# Tuning a minibinder against a Dietzia SnoaL-like protein

The surface covered on this SnoaL-like domain-containing protein from Dietzia was mostly β-sheet, with hydrophobic and aromatic patches among polar side chains. A 69-residue minibinder laid its third helix across that sheet and paired its C-terminal strand with a target strand.

Target sequence: MKFEMPGNCGNSPRMQTVAEFARAWGEADSEFFGEWFSGEPEWAVLPGEASTSDVMNNLRGDIEELQILDVVTHGKFGSVDGTARTKSGDRLHFAHFLVFTSAAKSGKIASIRSYLVGA

Starting binder: GVRKPTAEEGDIAESLIEKFNPGKPSDAKDIVKYLEENPEAFRYFNLYLVYYFAKLEGYPPDDIEVVRR

Predicted starting complex, target first:
């Protein structure tokens, strides 16, 4: 997967983690999820009604290119948006809103709210 | 780099709050439809989410940080 992010996230550990979540989502990187999830996080892909278990079982492995456009953080909150292109050529816009267990850089991901908008 | 949101960015985010409640699950379909029809709004949607939930928990909005491409 080709991955691009804004070059100036480097001094914010929370922004780096939030950007890495987007990469891990696009690559279905279970090692990242094992490291950064607080046990069993609540993960909703909106407007769907899929359970967290269904979301985890249907992680994207078909993303060819992923570009982060914006990262926003405040304490235990983080959000990332961007665009992706699938191997079949479909384009989508994504947004992931994350709540961490604390504002500390060692805080884990407790919940995820994802919005996917496709062509 | 890392910066605070501009006043214009904050105004755009607040206008989305007036249209949709991101904490209300029944608004999710309307939110996604709006973003489909207004793709530029997607880039402000993250700011809106963080602003809404941070304010709900009493965090000052002037501590929000952004990086935009």
């Amino acid at each position: 997967m080709k991955f691009e992010m804004p070059g100036n996230c480097g001094n914010s550990p929370r922004m780096q983690t939030v950007a890495e979540f987007a990469r891990a989502w696009g690559e279905a990187d279970s090692e990242f999820f094992g490291e950064w999830f607080s046990g069993e996080p609540e993960w909703a892909v909106l407007p769907g009604e899929a359970s967290t278990s269904d979301v985890m079982n249907n992680l994207r492995g078909d993303i060819e290119e992923l570009q982060i456009l914006d990262v926003v953080t405040h304490g235990k909150f983080g959000s990332v948006d961007g665009t992706a292109r699938t191997k079949s050529g479909d384009r989508l816009h994504f947004a992931h809103f994350l709540v961490f267990t604390s504002a500390a850089k060692s805080g884990k991901i407790a919940s995820i709210r994802s919005y996917l908008v496709g062509a | 780099g890392v910066r605070k949101p501009t006043a214009e960015e904050g105004d755009i985010a607040e206008s989305l709050i007036e249209k949709f409640n991101p904490g209300k699950p029944s608004d999710a379909k309307d939110i996604v439809k709006y973003l489909e029809e207004n793709p530029e709004a997607f880039r402000y949607f993250n700011l809106y989410l963080v602003y809404y939930f941070a304010k709900l928990e009493g965090y000052p909005p002037d501590d929000i940080e952004v990086v935009r491409r």

All structures, and all calls on whether binding rose, fell or held, came from computation rather than measurement. At each step, a script mutated the best binder so far, the incumbent.

## Step 1: Gly1Tyr, Glu57Met

Binder Gly1 grazed target Asn8, while Glu57, in helix 3, lay against target Phe77 and formed a salt bridge with Lys76. The variant's predicted grip was looser than the starting design's. Tyr1 added nothing, and Met57 kept only the Phe77 contact, so the lost charge pair was the likelier cause.

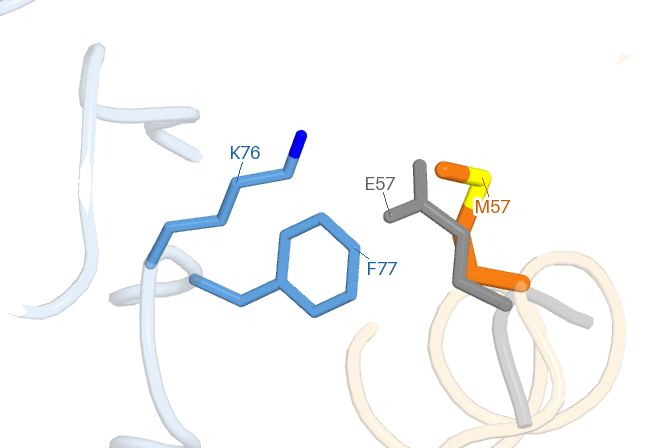
Glu57Met near target Lys76 and Phe77, with the old side chain gray, the new one orange and target residues blue. Throughout, dashed lines are the polar contacts of just the one model drawn; only those that persist from model to model count as bonds in the text.

## Step 2: Asn46His, Val66Ala

Binder Asn46, in helix 3, hydrogen-bonded to target Ser79, Asp81 and the Val80 backbone; Val66, on the strand, touched target Val72. Modelled affinity was far lower than the incumbent's. His46 still bonded to Ser79 and Asp81, but Ala66 made only glancing contact, and binder Arg43 and Ala54 lost packing. The bulkier ring may have shifted the helix, or the strand missed its valine.

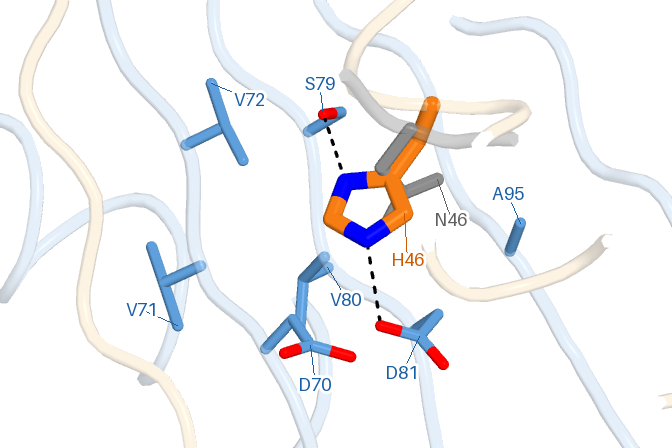
Asn46His beside target Val72, Ser79, Val80 and Asp81.

## Step 3: Phe42Trp, Phe45Gln, Val50Pro, Val67Ala

In helix 3, binder Phe42 covered target His93, Phe94, Ala95 and Val117; Phe45 met target Tyr115, and Val50 target Val72 and Phe97. Binder Val67 touched target Pro6, Cys9 and Met15 and paired its backbone with Val71. Predicted binding worsened sharply. No reliable complex emerged; a helix-breaking proline was one plausible culprit.

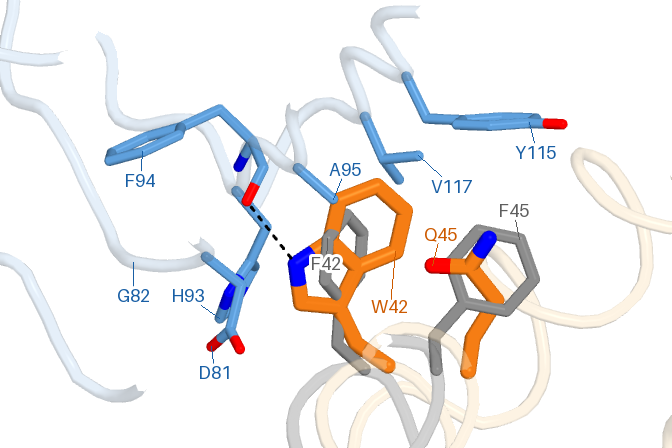
Phe42Trp and Phe45Gln near target His93, Phe94, Tyr115 and Val117.

## Step 4: Lys29Phe, Glu36Leu, Val67Arg, Arg69Tyr

In helix 2, binder Lys29 had no lasting contact and Glu36 touched target Val117. Binder Val67 met target Pro6, Cys9 and Met15, and Arg69 target Gln67 and Leu69. The computed grip loosened. Phe29 and Leu36 added little, while Arg67 left Pro6 and Cys9 and bonded to the target's Asn8 backbone. Tyr69 reached target Met5, Pro6 and Ile68. Strand pairing survived, leaving no clear explanation.

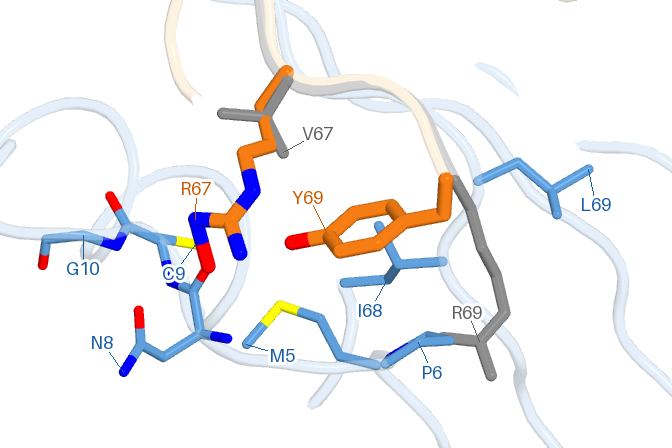
Val67Arg and Arg69Tyr near target Met5, Pro6, Asn8 and Leu69.

## Step 5: Val2Arg, Phe45Leu, Phe53Ile, Arg68Val

Binder Val2 touched target Met15, Phe45 target Tyr115, and Phe53 target Phe77 and Phe97; binder Arg68 formed a salt bridge with target Asp70. Expected affinity fell far below the incumbent's. The complex could not be modelled convincingly, perhaps because aromatic packing and a charge pair went together.

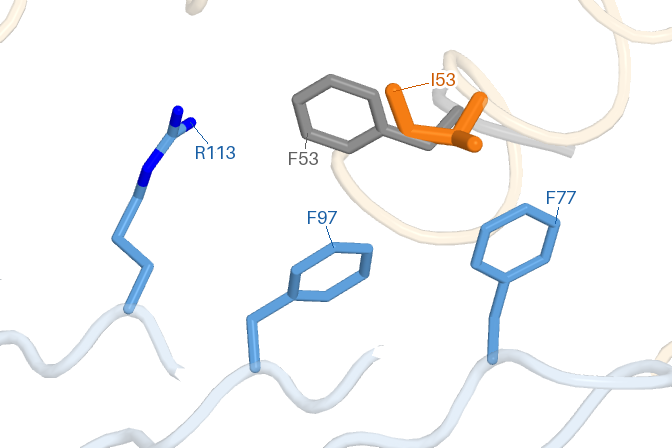
Phe53Ile beside target Phe77, Phe97 and Arg113.

## Step 6: Glu36Met, Ala54Phe, Ile64Gln, Glu65Leu

Binder Glu36 touched target Val117, Ala54 and Ile64 flanked target His74, and binder Glu65 paired its backbone with target Thr73. Modelled binding became much worse. Without a dependable structure the cause was uncertain, though phenylalanine may have overfilled alanine's place against target His74 and Phe77.

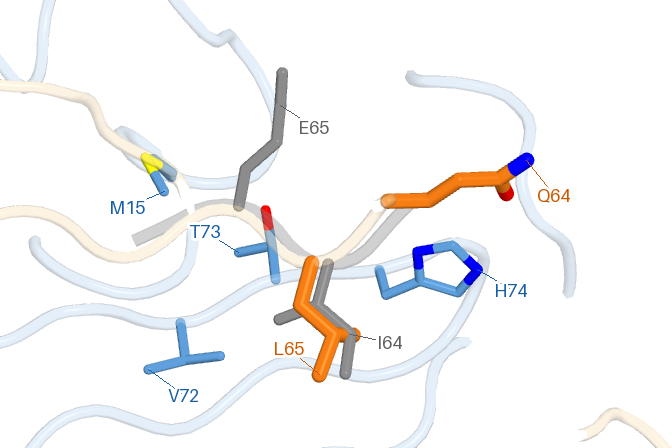
Glu65Leu and Ile64Gln near target Val72, Thr73 and His74.

## Step 7: Phe42Ala, Leu49Ala, Glu65Asp, Val67Leu

Binder Phe42 covered the patch around target Phe94, and Leu49 bridged target Phe97 and Tyr115. Binder Glu65 and Val67 paired with the target strand. The predicted grip was far looser. Asp65 and Leu67 preserved the pairing, but Ala42 lost its patch and Ala49 lost Tyr115. Stripping hydrophobic bulk from the helix probably did the damage.

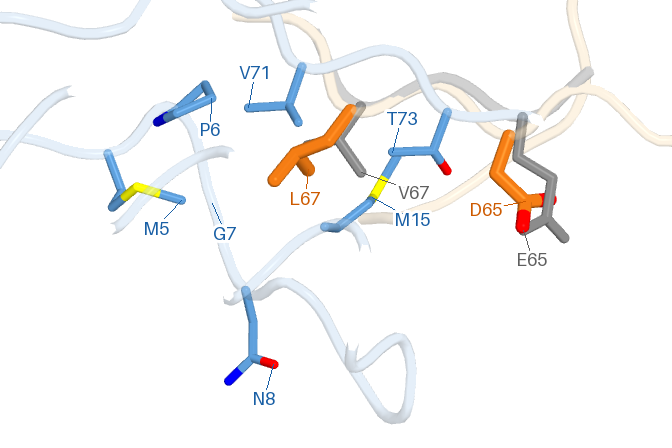
Val67Leu and Glu65Asp near target Pro6, Met15, Val71 and Thr73.

## Step 8: Phe42His, Val67His

Binder Phe42 lay over target His93, Phe94, Ala95 and Val117, and Val67 against target Pro6, Cys9 and Met15. Computed affinity was lower than the incumbent's. His42 lost Ala95, while His67 gained hydrogen bonds to the target backbone at Gly7 and Asn8. These may not have repaid the cost of burying polar rings.

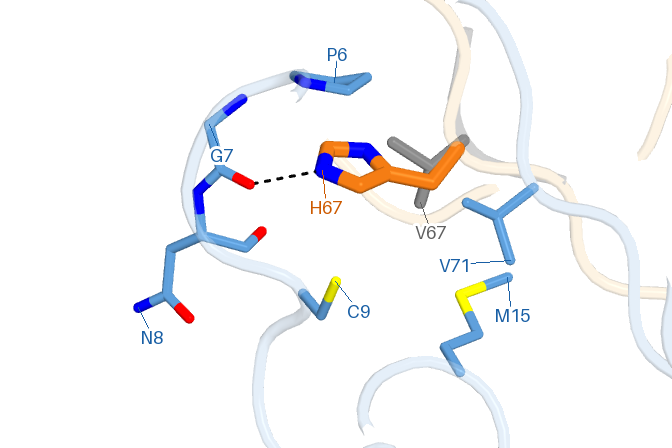
Val67His beside target Pro6, Gly7, Asn8 and Met15.

## Step 9: Ile64Met, Arg68His

Binder Ile64 touched target His74, and Arg68 was salt-bridged to target Asp70. Predicted binding roughly held, so the incumbent stayed. Met64 also reached target Val72, and His68 hydrogen-bonded to Asp70. That salt bridge seemed replaceable, at least alongside the extra packing.

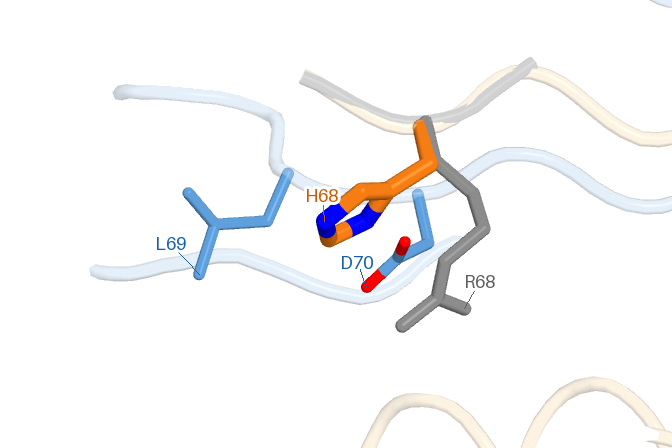
Arg68His beside target Leu69 and Asp70.

## Step 10: Phe42Tyr, Asn46Phe, Phe53Tyr, Val67Ala

Binder Phe42 covered the target's Phe94 patch, Asn46 bonded to target Ser79 and Asp81, Phe53 met target Phe77 and Phe97, and Val67 the target's Pro6 loop. The modelled grip was looser. Tyr42 bonded to the target backbone but lost Val117, Phe46 gave up the side-chain hydrogen bonds, and Ala67 left the loop. Tyr53 gained a bond to target Arg113, but the new polar contacts apparently could not offset these losses.

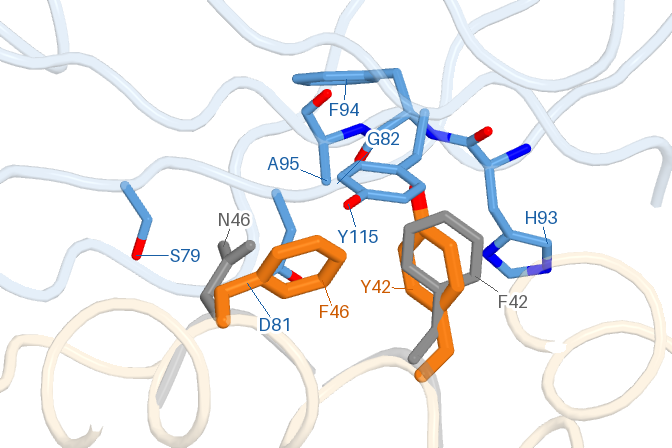
Phe42Tyr and Asn46Phe near target Ser79, Asp81, Phe94 and Ala95.

## Step 11: Phe42Met, Tyr59Leu

Binder Phe42 touched target His93, Phe94, Ala95 and Val117; Tyr59, in the loop after helix 3, touched target His74 and Phe77. Predicted affinity rose, making this variant the incumbent. Met42 kept the whole patch, while Leu59 kept only His74. Flexible, nonpolar methionine may have fitted better than a ring, though neither mutation was tested alone.

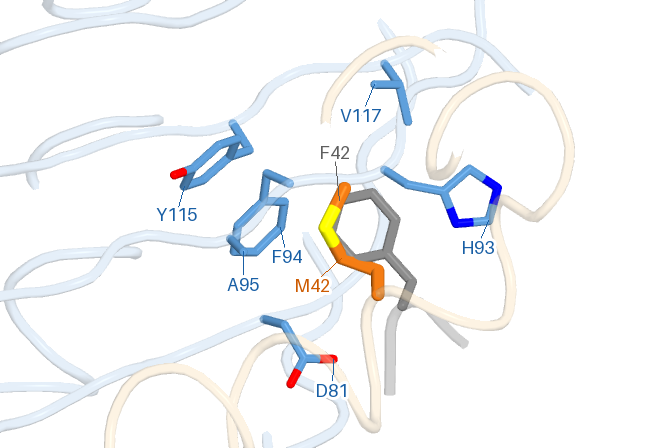
Phe42Met beside target His93, Phe94, Ala95 and Val117.

## Step 12: Pro22Ile, Gly23Ser, Leu47Met, Leu59Ala

Binder Pro22 made a backbone hydrogen bond to target Arg113, which Gly23 brushed. Binder Leu47 touched target Val72, and Leu59 target His74. Computed binding worsened against the new incumbent. Ile22 and Ser23 lost contact, while Met47 and Ala59 only skimmed their partners. The proline and glycine had possibly shaped their loop to reach Arg113.

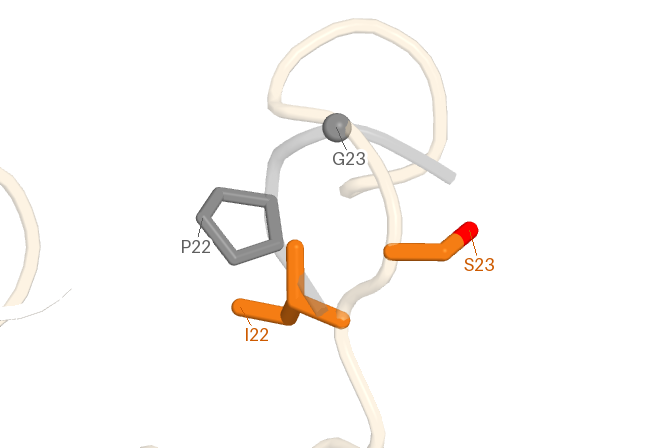
Pro22Ile and Gly23Ser, with the old binder overlaid on the new pose and no target residue near enough to draw.

## Step 13: Glu36Arg, Phe53Tyr, Ala54Glu, Ile64Met

Binder Glu36 touched target Val117, Phe53 target Phe77 and Phe97, and Ala54 and Ile64 target His74. The expected grip slackened. All these contacts persisted and Met64 added target Val72, so they did not explain the decline. As in step 6, enlarging Ala54 was a suspect.

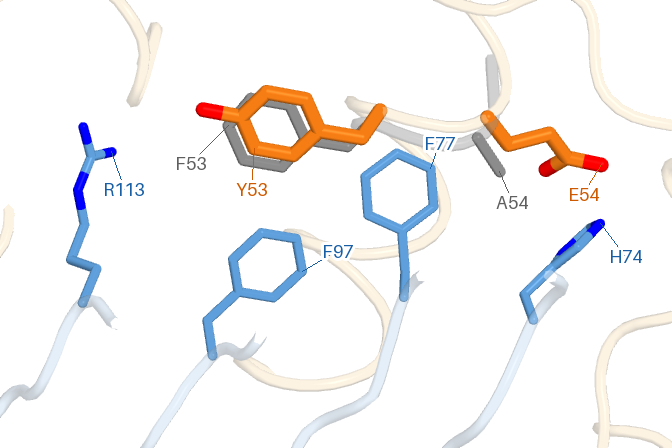
Phe53Tyr and Ala54Glu near target His74, Phe77 and Phe97.

## Step 14: Phe45Asp, Leu47Gln, Phe53Gln, Ile64Lys

These binder residues rested on target Tyr115, Val72, the Phe77/Phe97 pair and His74, respectively. Modelled affinity was far below the incumbent's. No trustworthy arrangement was found, probably because polar and charged groups had replaced much of the hydrophobic face.

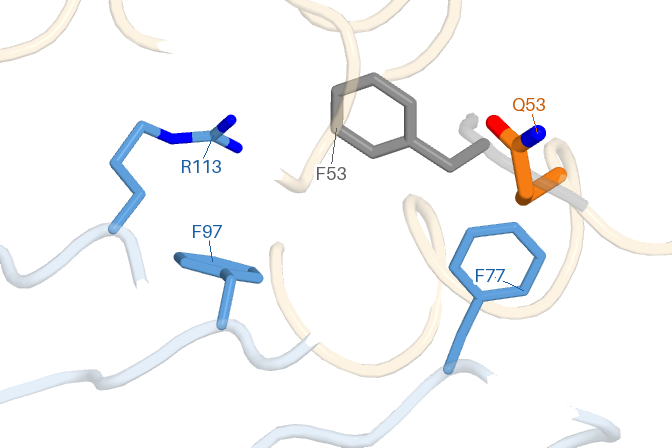
Phe53Gln beside target Phe77, Phe97 and Arg113.

## Step 15: Asn46Val, Asp63Glu

Binder Asn46 hydrogen-bonded to target Ser79, Val80 and Asp81, and Asp63, in a loop, touched target His74. Predicted binding was about unchanged, and the incumbent remained. Val46 nestled against Ser79 and Asp81, bonding to Ser79 through its own backbone; Glu63 kept His74. Compact packing could apparently replace asparagine's hydrogen bonds.

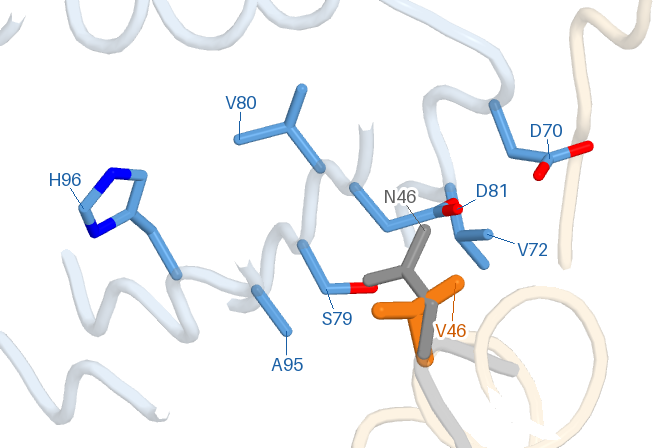
Asn46Val beside target Ser79, Val80 and Asp81.

## Step 16: Asn46Val, Leu47Ile, Pro60Asp, Asp63Glu

Binder Asn46 bonded around target Ser79, and Leu47 touched target Val72. Binder Pro60 made a backbone hydrogen bond to target His74, which Asp63 also touched. The computed grip tightened, and this variant became the incumbent. Val46 now reached Val72 as Ile47 drew back, Asp60 and Glu63 kept their contacts, and binder Val50 shifted from target Phe97 toward His74 and Gly78. Given step 15, the gain probably required Leu47Ile, Pro60Asp or both, perhaps by reseating the helix.

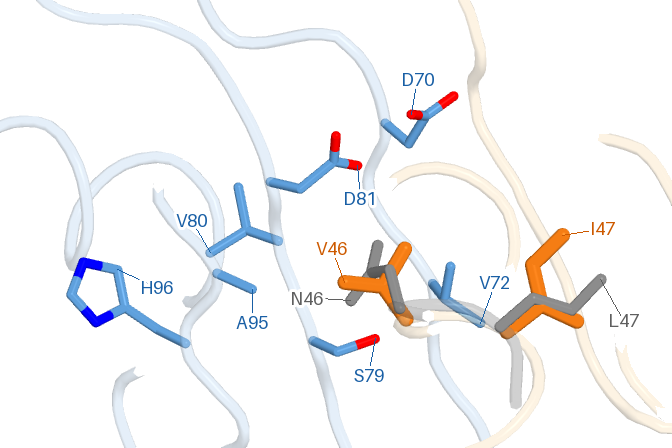
Asn46Val and Leu47Ile near target Val72, Ser79 and Asp81.

## What the predictions favor

The best design came from step 16 and carried Phe42Met, Asn46Val, Leu47Ile, Tyr59Leu, Pro60Asp and Asp63Glu. It was predicted to bind far better than the start, with a confidently modelled interface.

Final binder: GVRKPTAEEGDIAESLIEKFNPGKPSDAKDIVKYLEENPEAMRYFVIYLVYYFAKLEGLDPDEIEVVRR

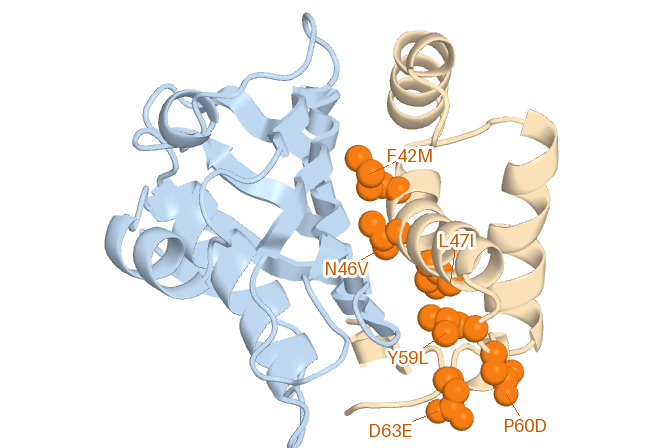
The final complex, target pale blue and binder pale orange, with side chains differing from the start as orange spheres.

Since mutations always came in groups, these preferences remained inferences. The predictions favored a largely hydrophobic helix 3 on the binder: methionine at 42 over the target's Phe94 patch, phenylalanines at 45 and 53 against target Tyr115, Phe77 and Phe97, and leucine at 49. Compact side chains suited 46, 50 and 54, with isoleucine at 47 and leucine at 59 nearby.

Around that core, they favored binder Glu57 opposite target Lys76, arginine or histidine at 68 facing target Asp70, the Pro22 loop reaching target Arg113, and backbone pairing through binder residues 65, 67 and 69, with valine at 67. They argued against proline inside helix 3, rings at 46, bulk at 54, and trading the core's large hydrophobic residues for alanine or polar groups.